The target is a bacterial DUF6883 domain-containing protein, possibly a single domain of a longer chain. Its site is formed mostly by strands, with contributions from helices and loops, and mixes hydrophobic side chains with charged ones.

Target sequence: MKLPNPSKTFIDDNKLAGYSLNVNHDEGKHKARVFKSALNLTIDNIEELKQALLEAVKTYEAILDKANSYGQKYIIDFPLTRDNKTAIVHSVWIVRNDENFPRLVTCYLL

Starting nanobody, numbered sequentially along the chain: EVQLVESGGGLVQPGRSLTLSCAASGFTFPVRVMGWYRQAPGKQRELVAAIINGQTFYADSVKGRFTISRDNAKNSIYLQMNSLRPEDTALYYCARREISGGQAIRVWGQGTQVTVSS

Backbone model:
């Protein structure tokens, strides 16, 4: 299925800069290192990752994940190619109970 | 225990076809992400084709020539390789990708050699 209102997709930069691409985050640092080793993608390239995530919401089918008290979660796994390297991005989204657009929860490479 | 066993590699002439098979055991099916990777001598392992939640993906270098498929009843995935080129020569690995507790789990087979040469 496709997520609703993909043009309204919201990505909080801190989900990327503060976690997924943050080499100093206690839990996220391992994910940040994988982005660098697999795709040569670091925080200097945050806008490129952000655009790939925005495009993925428009392009790829989402899988229903668990709901929580805030809303319904969805998974989009998709390929990302950079510098002739390709990896599979795991991205988790939420559509909050009182909203009708996706918000990024987290992303990292499989 | 999860195991992946590849088969079907060999020596073939350029322009010919080959089918790789990967038999999986030790986990509940279907899985969300499985694929084929390859590694040529002196190069890094690269993604060739994947089945991602029932959707197929191909690296640009193999689009139109390779086809990945899955048979859930036989617990297997396949890679049909057509119009083979010398640059397709590599050790081909079957791979499973899964998430447990927010952590990626990466399982590899032992690999099967494909050599494309006159």
């Amino acid at each position: 299925m496709k997520l609703p209102n993909p043009s309204k997709t919201f990505i909080d930069d801190n989900k990327l800069a503060g976690y997924s691409l943050n080499v100093n985050h206690d839990e996220g640092k391992h994910k940040a290192r994988v982005f660098k080793s697999a795709l040569n993608l670091t925080i200097d390239n945050i806008e490129e990752l952000k655009q790939a995530l925005l495009e993925a919401v428009k392009t790829y089918e989402a899988i229903l994940d668990k709901a929580n008290s805030y809303g319904q979660k969805y998974i989009i796994d998709f390929p990302l190619t950079r510098d002739n390297k390709t990896a599979i991005v795991h991205s988790v989204w939420i559509v909050r109970n009182d909203e009708n657009f996706p918000r990024l929860v987290t992303c990292y490479l499989l | 225990e999860v195991q992946l066993v590849e088969s079907g590699g060999g020596l073939v002439q350029p322009g010919r076809s080959l089918t790789l098979s990967c038999a999986a055991s030790g986990f509940t099916f279907p899985v969300r992400v499985m694929g084929w990777y390859r590694q040529a001598p002196g190069k890094q392992r690269e993604l060739v084709a994947a089945i991602i939640n029932g959707q197929t993906f191909y690296a640009d270098s193999v689009k139109g020539r390779f086809t990945i498929s899955r048979d859930n009843a036989k617990n297997s995935i396949y890679l049909q390789m057509n119009s083979l080129r010398p640059e397709d020569t590599a050790l081909y690995y079957c791979a499973r990708r899964e998430i447990s507790g927010g952590q990626a789990i990466r399982v590899w087979g032992q690999g099967t050699q494909v050599t494309v040469s006159s």

All structures and binding outcomes here were computed, and none was measured in an assay.

In the starting model, the binder's CDR2 lay against target Ile63, Asp77, Pro79 and Ile88, while CDR3 covered target His90, Tyr108 and Leu110. CDR1 reached target Asp77 and Leu110, and the binder's framework Leu47 rested on target Thr86 and Ile88. Each candidate changed the running best, initially this nanobody.

## Candidate 1: R32N+N53I+F57V

Binder Arg32 formed a salt bridge with target Asp77, binder Asn53 hydrogen-bonded to that aspartate and touched target Ile63, and binder Phe57 lay on target Pro79 and Thr86. Our calculations indicated that R32N+N53I+F57V disfavored complex formation. No reliable pose emerged. Lost polar contacts or reduced aromatic packing could have contributed, but the changes could not be judged separately.

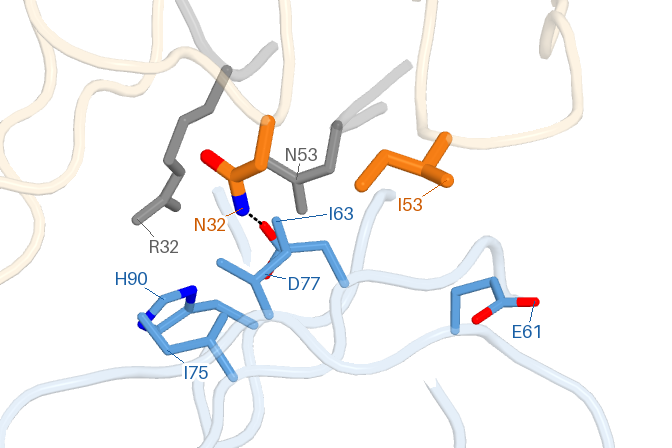
R32N and N53I near target Ile63 and Asp77, with old side chains gray, new ones orange and target residues blue. Only one of the repeated predictions is pictured each time, with dashes for its possible hydrogen bonds; the discussion ignores those that don't recur across predictions.

## Candidate 2: R32S+V33F+A50L

Binder Arg32 paired with target Asp77, binder Val33 rested on target Leu110, and binder Ala50 grazed target Ile88. The model suggested that R32S+V33F+A50L left affinity far lower than before. The binder's placement was uncertain. Enlarging two small interface residues may have caused crowding, though neither enlargement was tested alone.

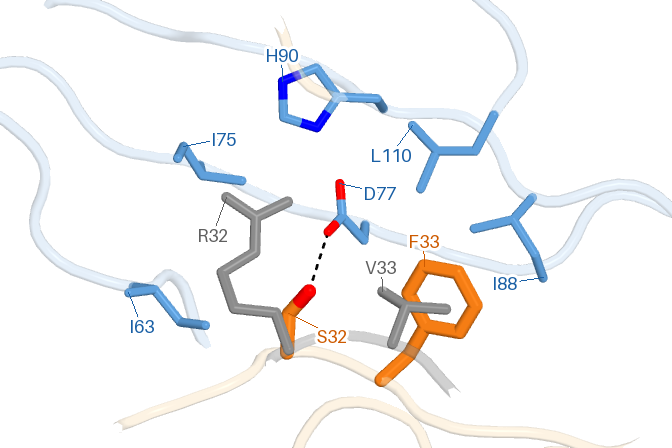
R32S and V33F with target Asp77, Ile88 and Leu110.

## Candidate 3: Q103E

Binder Gln103, in CDR3, only brushed target Tyr108. Q103E was evaluated for its effect on binding, and the prediction was strongly unfavorable. The change added a negative charge with little difference in shape and yielded no dependable pose. So faint an original contact did not explain the result.

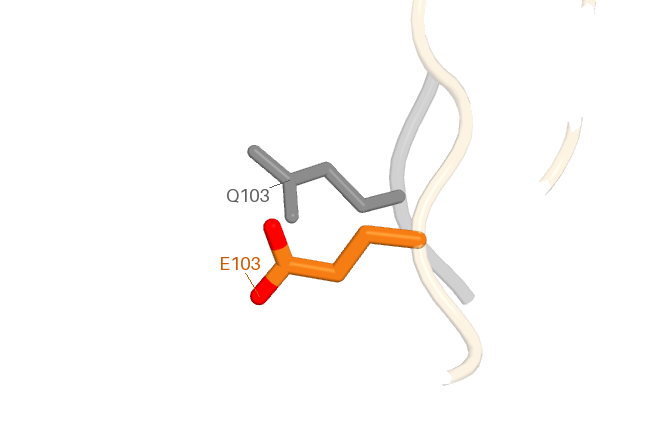
Q103E on the binder, with no target residue near enough to draw.

## Candidate 4: V33T

Binder Val33, in CDR1, sat against target Leu110. Our calculations indicated that V33T worked against complex formation, and they left the geometry unresolved. Threonine keeps valine's branched shape but trades a methyl for a hydroxyl, so the position probably preferred a nonpolar surface.

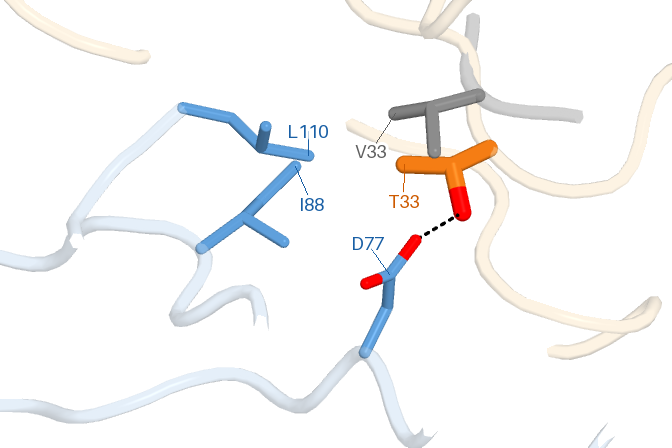
V33T with target Asp77, Ile88 and Leu110.

## Candidate 5: R106W

Binder Arg106, in CDR3, hydrogen-bonded to the backbone of target Leu109 and lay along target Leu110. The model suggested that R106W left affinity much lower. No trustworthy pose resulted, perhaps because a broad, rigid indole could not fit where the flexible arginine had lain.

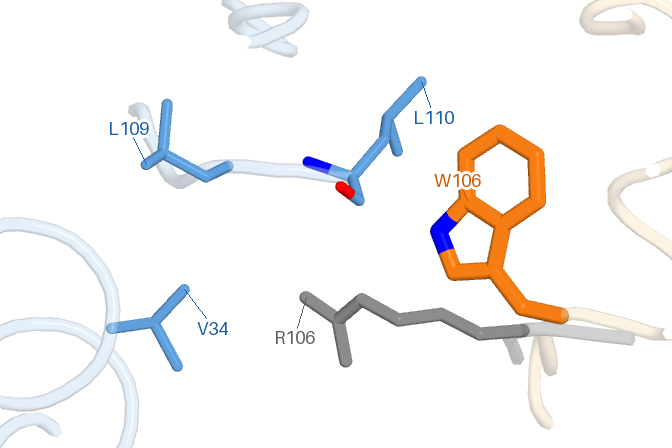
R106W overlaid on the earlier pose, beside target Val34, Leu109 and Leu110.

## Candidate 6: I99L

Binder Ile99, in CDR3, nestled among target His90, Tyr108 and Leu110. When I99L was evaluated for binding, the computed call was strongly unfavorable, with no settled arrangement of the complex. Leucine matches isoleucine in size and is similarly hydrophobic, which pointed to the position of the branch as the likely cause.

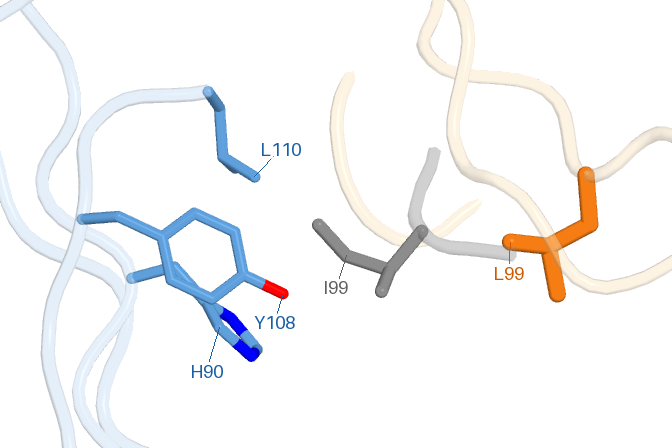
I99L overlaid on the earlier pose, with target His90, Tyr108 and Leu110.

## Candidate 7: G102S

Binder Gly102, in CDR3, made a backbone hydrogen bond to target Tyr108. Our calculations indicated that G102S disfavored complex formation. Its new contacts could not be established. Glycine allows backbone angles that other residues resist, so serine may have strained the loop.

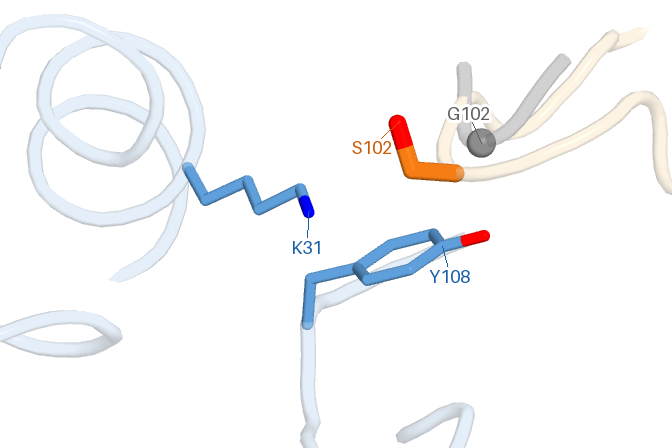
G102S near target Lys31 and Tyr108.

## Candidate 8: R106L

The running best was still the starting nanobody, whose Arg106 touched target Leu110 and hydrogen-bonded to the target backbone at Leu109. The model suggested that R106L left affinity far higher, and it became the running best.

Binder Leu106 kept the Leu110 contact without the hydrogen bond. A compact aliphatic group probably suited that hydrophobic neighbor better than arginine or tryptophan. Elsewhere, binder Arg32 traded its salt bridge for contact with target Ile63, binder Val33 met target Asp77, and binder Ile52 gained target Phe78. Binder Ile99 lost its packing against target His90 and Leu110, so the gain may also have reflected a broader resettling.

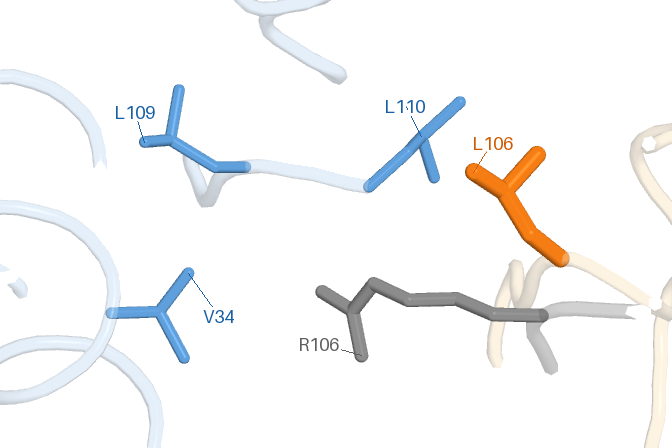
R106L with target Val34, Leu109 and Leu110.

## Candidate 9: I52R

With R106L carried forward, binder Ile52 in CDR2 pressed against target Asp77, Phe78 and Ile88. I52R was assessed for binding, and the prediction was strongly unfavorable. The model could not place the binder reliably. Despite the nearby aspartate, a long charged side chain probably fitted this largely hydrophobic patch poorly.

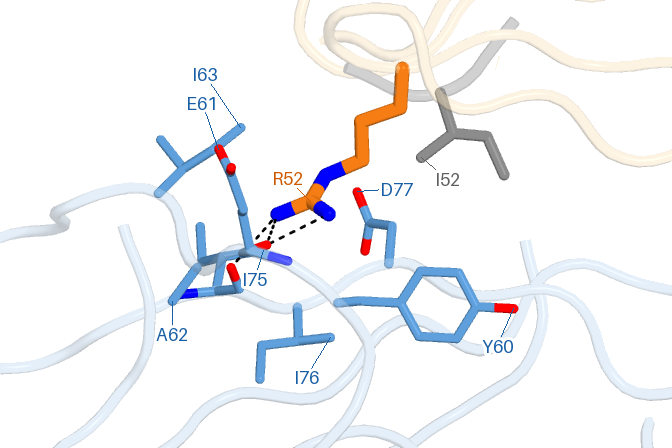
I52R near target Tyr60, Glu61, Ile63 and Asp77.

## Candidate 10: A104S

In the running best, CDR3 Ala104 lay against target His90 and Tyr108, with a backbone hydrogen bond to the latter. Our calculations indicated that A104S disfavored complex formation. Serine kept that bond and added another to His90, but no longer packed against Tyr108. The new bond apparently did not repay the lost packing and the cost of stripping water from a hydroxyl.

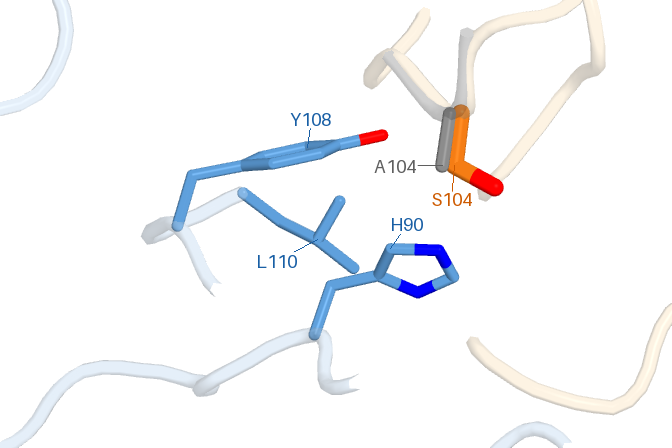
A104S with target His90, Tyr108 and Leu110.

## Candidate 11: N53R

Binder Asn53, in CDR2, rested on target Ile63. The model suggested that N53R left affinity far lower. Arginine retained that contact and gained a salt bridge with target Glu61, so the contacts did not account for the loss.

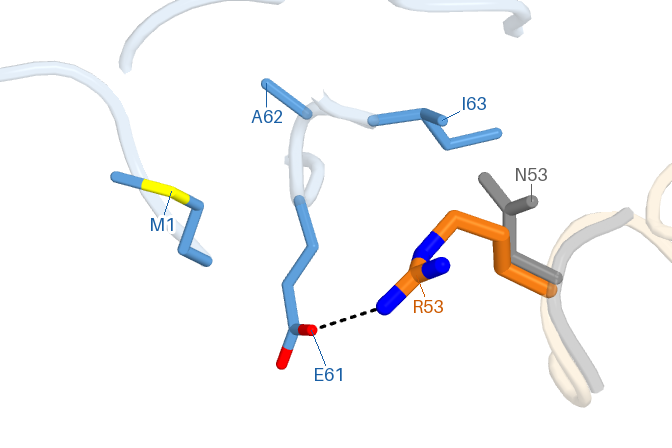
N53R with target Glu61, Ala62 and Ile63.

## Candidate 12: R32S

Binder Arg32, in CDR1, now leaned on target Ile63. R32S was evaluated for binding, and the computed call was roughly neutral, so the running best kept arginine. Serine only skimmed target Ile63 and Asp77, suggesting that the long side chain contributed little in this background.

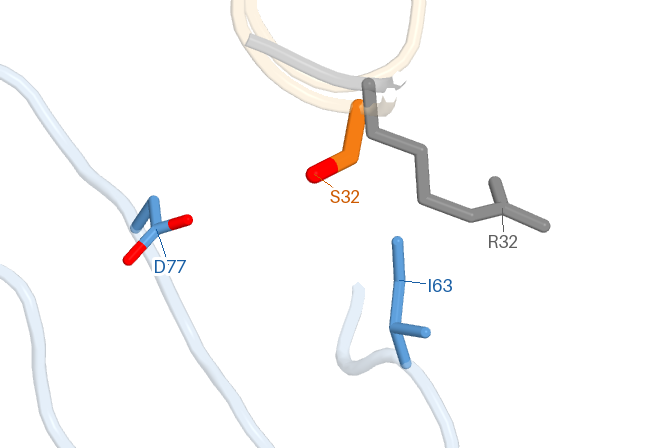
R32S near target Ile63 and Asp77.

## Candidate 13: A50K

Binder Ala50, in CDR2, made only glancing contact with target Ile88. Our calculations indicated that A50K strongly disfavored complex formation. No credible pose was found. Together with the candidate containing A50L, this suggested little room for a larger residue, and burying a charge may have added to the cost.

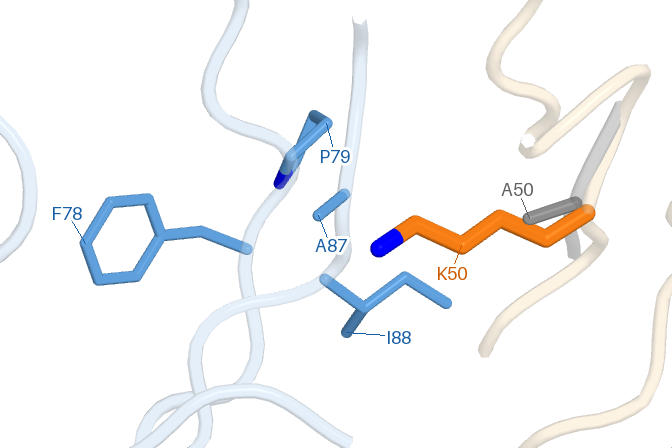
A50K overlaid on the earlier pose, near target Phe78, Pro79 and Ile88.

## Candidate 14: T56P+F57Y+Q103E

Binder Thr56 in CDR2 had no persistent target contact, its neighbor Phe57 lay on target Tyr60 and Pro79, and binder Gln103 grazed target Lys31 and Tyr108. The model suggested that T56P+F57Y+Q103E left affinity higher, and all three changes joined the running best.

The contacts stayed essentially the same and did not explain the gain. Proline may have stiffened CDR2 while tyrosine preserved the aromatic packing, but no single change could be credited. Q103E alone had been strongly unfavorable in the starting nanobody, so its effect either depended on the background or was outweighed here.

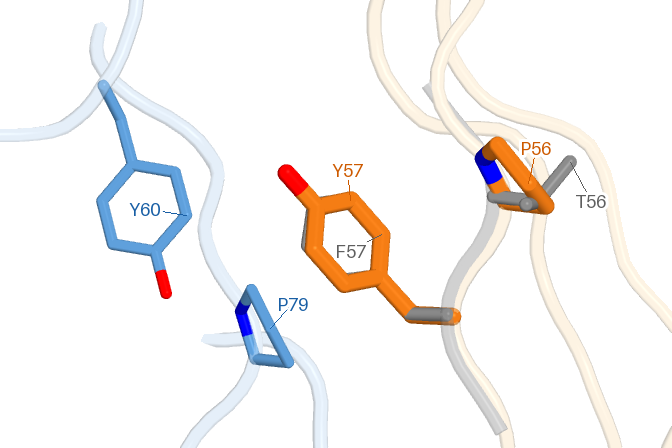
T56P and F57Y with target Tyr60 and Pro79.

## Candidate 15: I105Y

Binder Ile105, in CDR3, had no consistent contact with the target. I105Y was evaluated for binding, and the prediction was favorable, making it the running best. Tyrosine just reached target Leu110. That light touch seemed insufficient as an explanation, and an effect on loop shape was also possible.

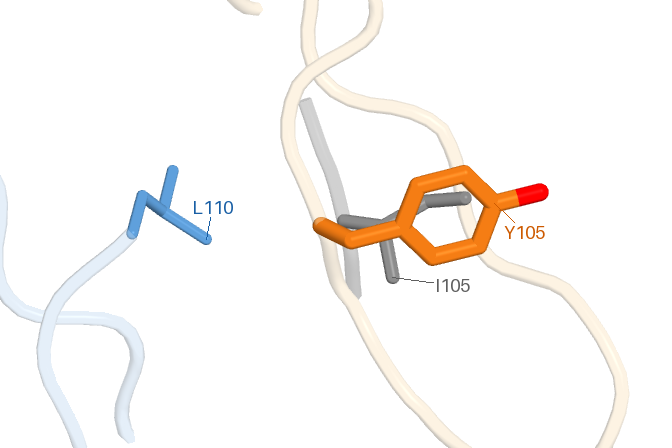
I105Y beside target Leu110.

## Candidate 16: V33R

Binder Val33 sat against target Asp77. Our calculations indicated that V33R strongly disfavored complex formation. Arginine formed no salt bridge with the aspartate and merely brushed target Ile63, against which binder Arg32 and Asn53 no longer packed. Binder Asn53 instead hydrogen-bonded to the target backbone at Glu61, while binder Ile52 and Arg97 gained target Pro79 and Ile88, respectively. The bulky residue probably pushed the interface into a poorer arrangement.

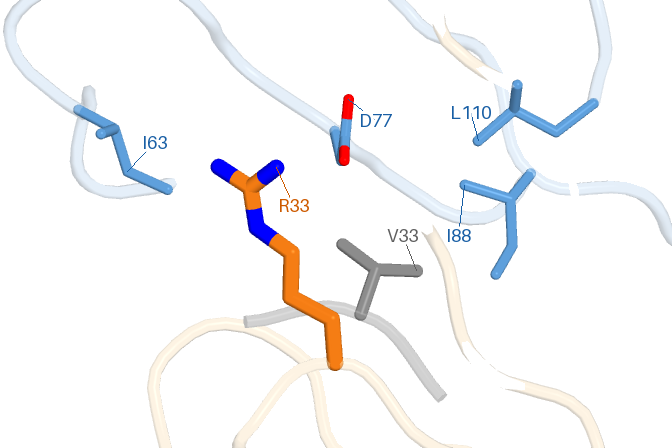
V33R with target Ile63, Asp77, Ile88 and Leu110.

## Candidate 17: I99H

Binder Ile99 by now only grazed target Ile75 and His90. The model suggested that I99H left affinity lower than before. Histidine held no stable target contact. As with I99L, the result suggested that isoleucine's shape mattered, perhaps partly by supporting CDR3 itself.

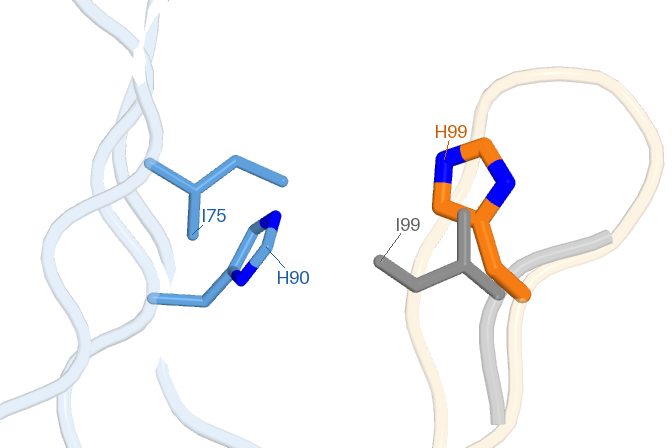
I99H near target Ile75 and His90.

## The best design and what the target favored

The best design overall carried T56P+F57Y+Q103E+I105Y+R106L. It ranked far above the start in predicted binding, and its interface was modelled with confidence.

Final sequence: EVQLVESGGGLVQPGRSLTLSCAASGFTFPVRVMGWYRQAPGKQRELVAAIINGQPYYADSVKGRFTISRDNAKNSIYLQMNSLRPEDTALYYCARREISGGEAYLVWGQGTQVTVSS

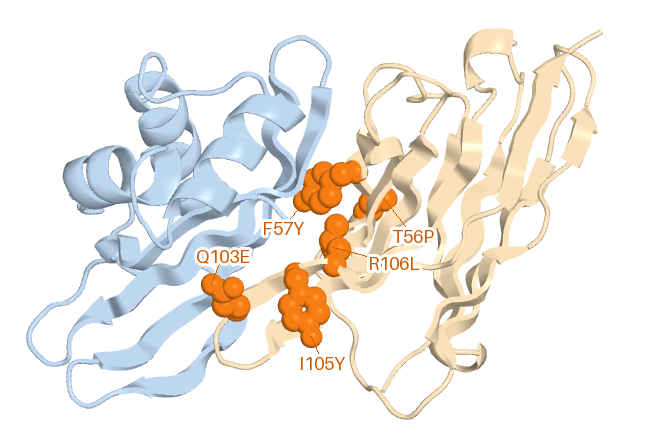
The final complex, with the target pale blue, the binder pale orange and side chains differing from the start as orange spheres.

The predictions favored closely fitted, mostly nonpolar packing. Binder Leu106 on target Leu110 gave the clearest gain. Binder Ile52 covered target Asp77, Phe78 and Ile88, and binder Leu47, never varied, lay along target Thr86, Ala87 and Ile88. An aromatic ring at binder position 57 met target Tyr60 and Pro79. Compact residues were favored at binder Val33 against target Asp77, binder Asn53 against target Ile63, and binder Ala104 against target His90 and Tyr108.

In the final model, salt bridges joined binder Arg97 to target Asp77 and binder Glu103 to target Lys31, though neither bridge's contribution was isolated. The predictions also favored binder Ala50, Ile99, Gly102 and Tyr105, despite their limited final contacts, while binder position 32 tolerated serine once Leu106 was present.

On the binder, the predictions argued against long, positively charged side chains at 33, 50, 52 and 53, hydroxyls at 33 and 104, and tryptophan at 106. They favored preserving shape and hydrophobic fit over adding a hydrogen bond or salt bridge simply because a partner was nearby.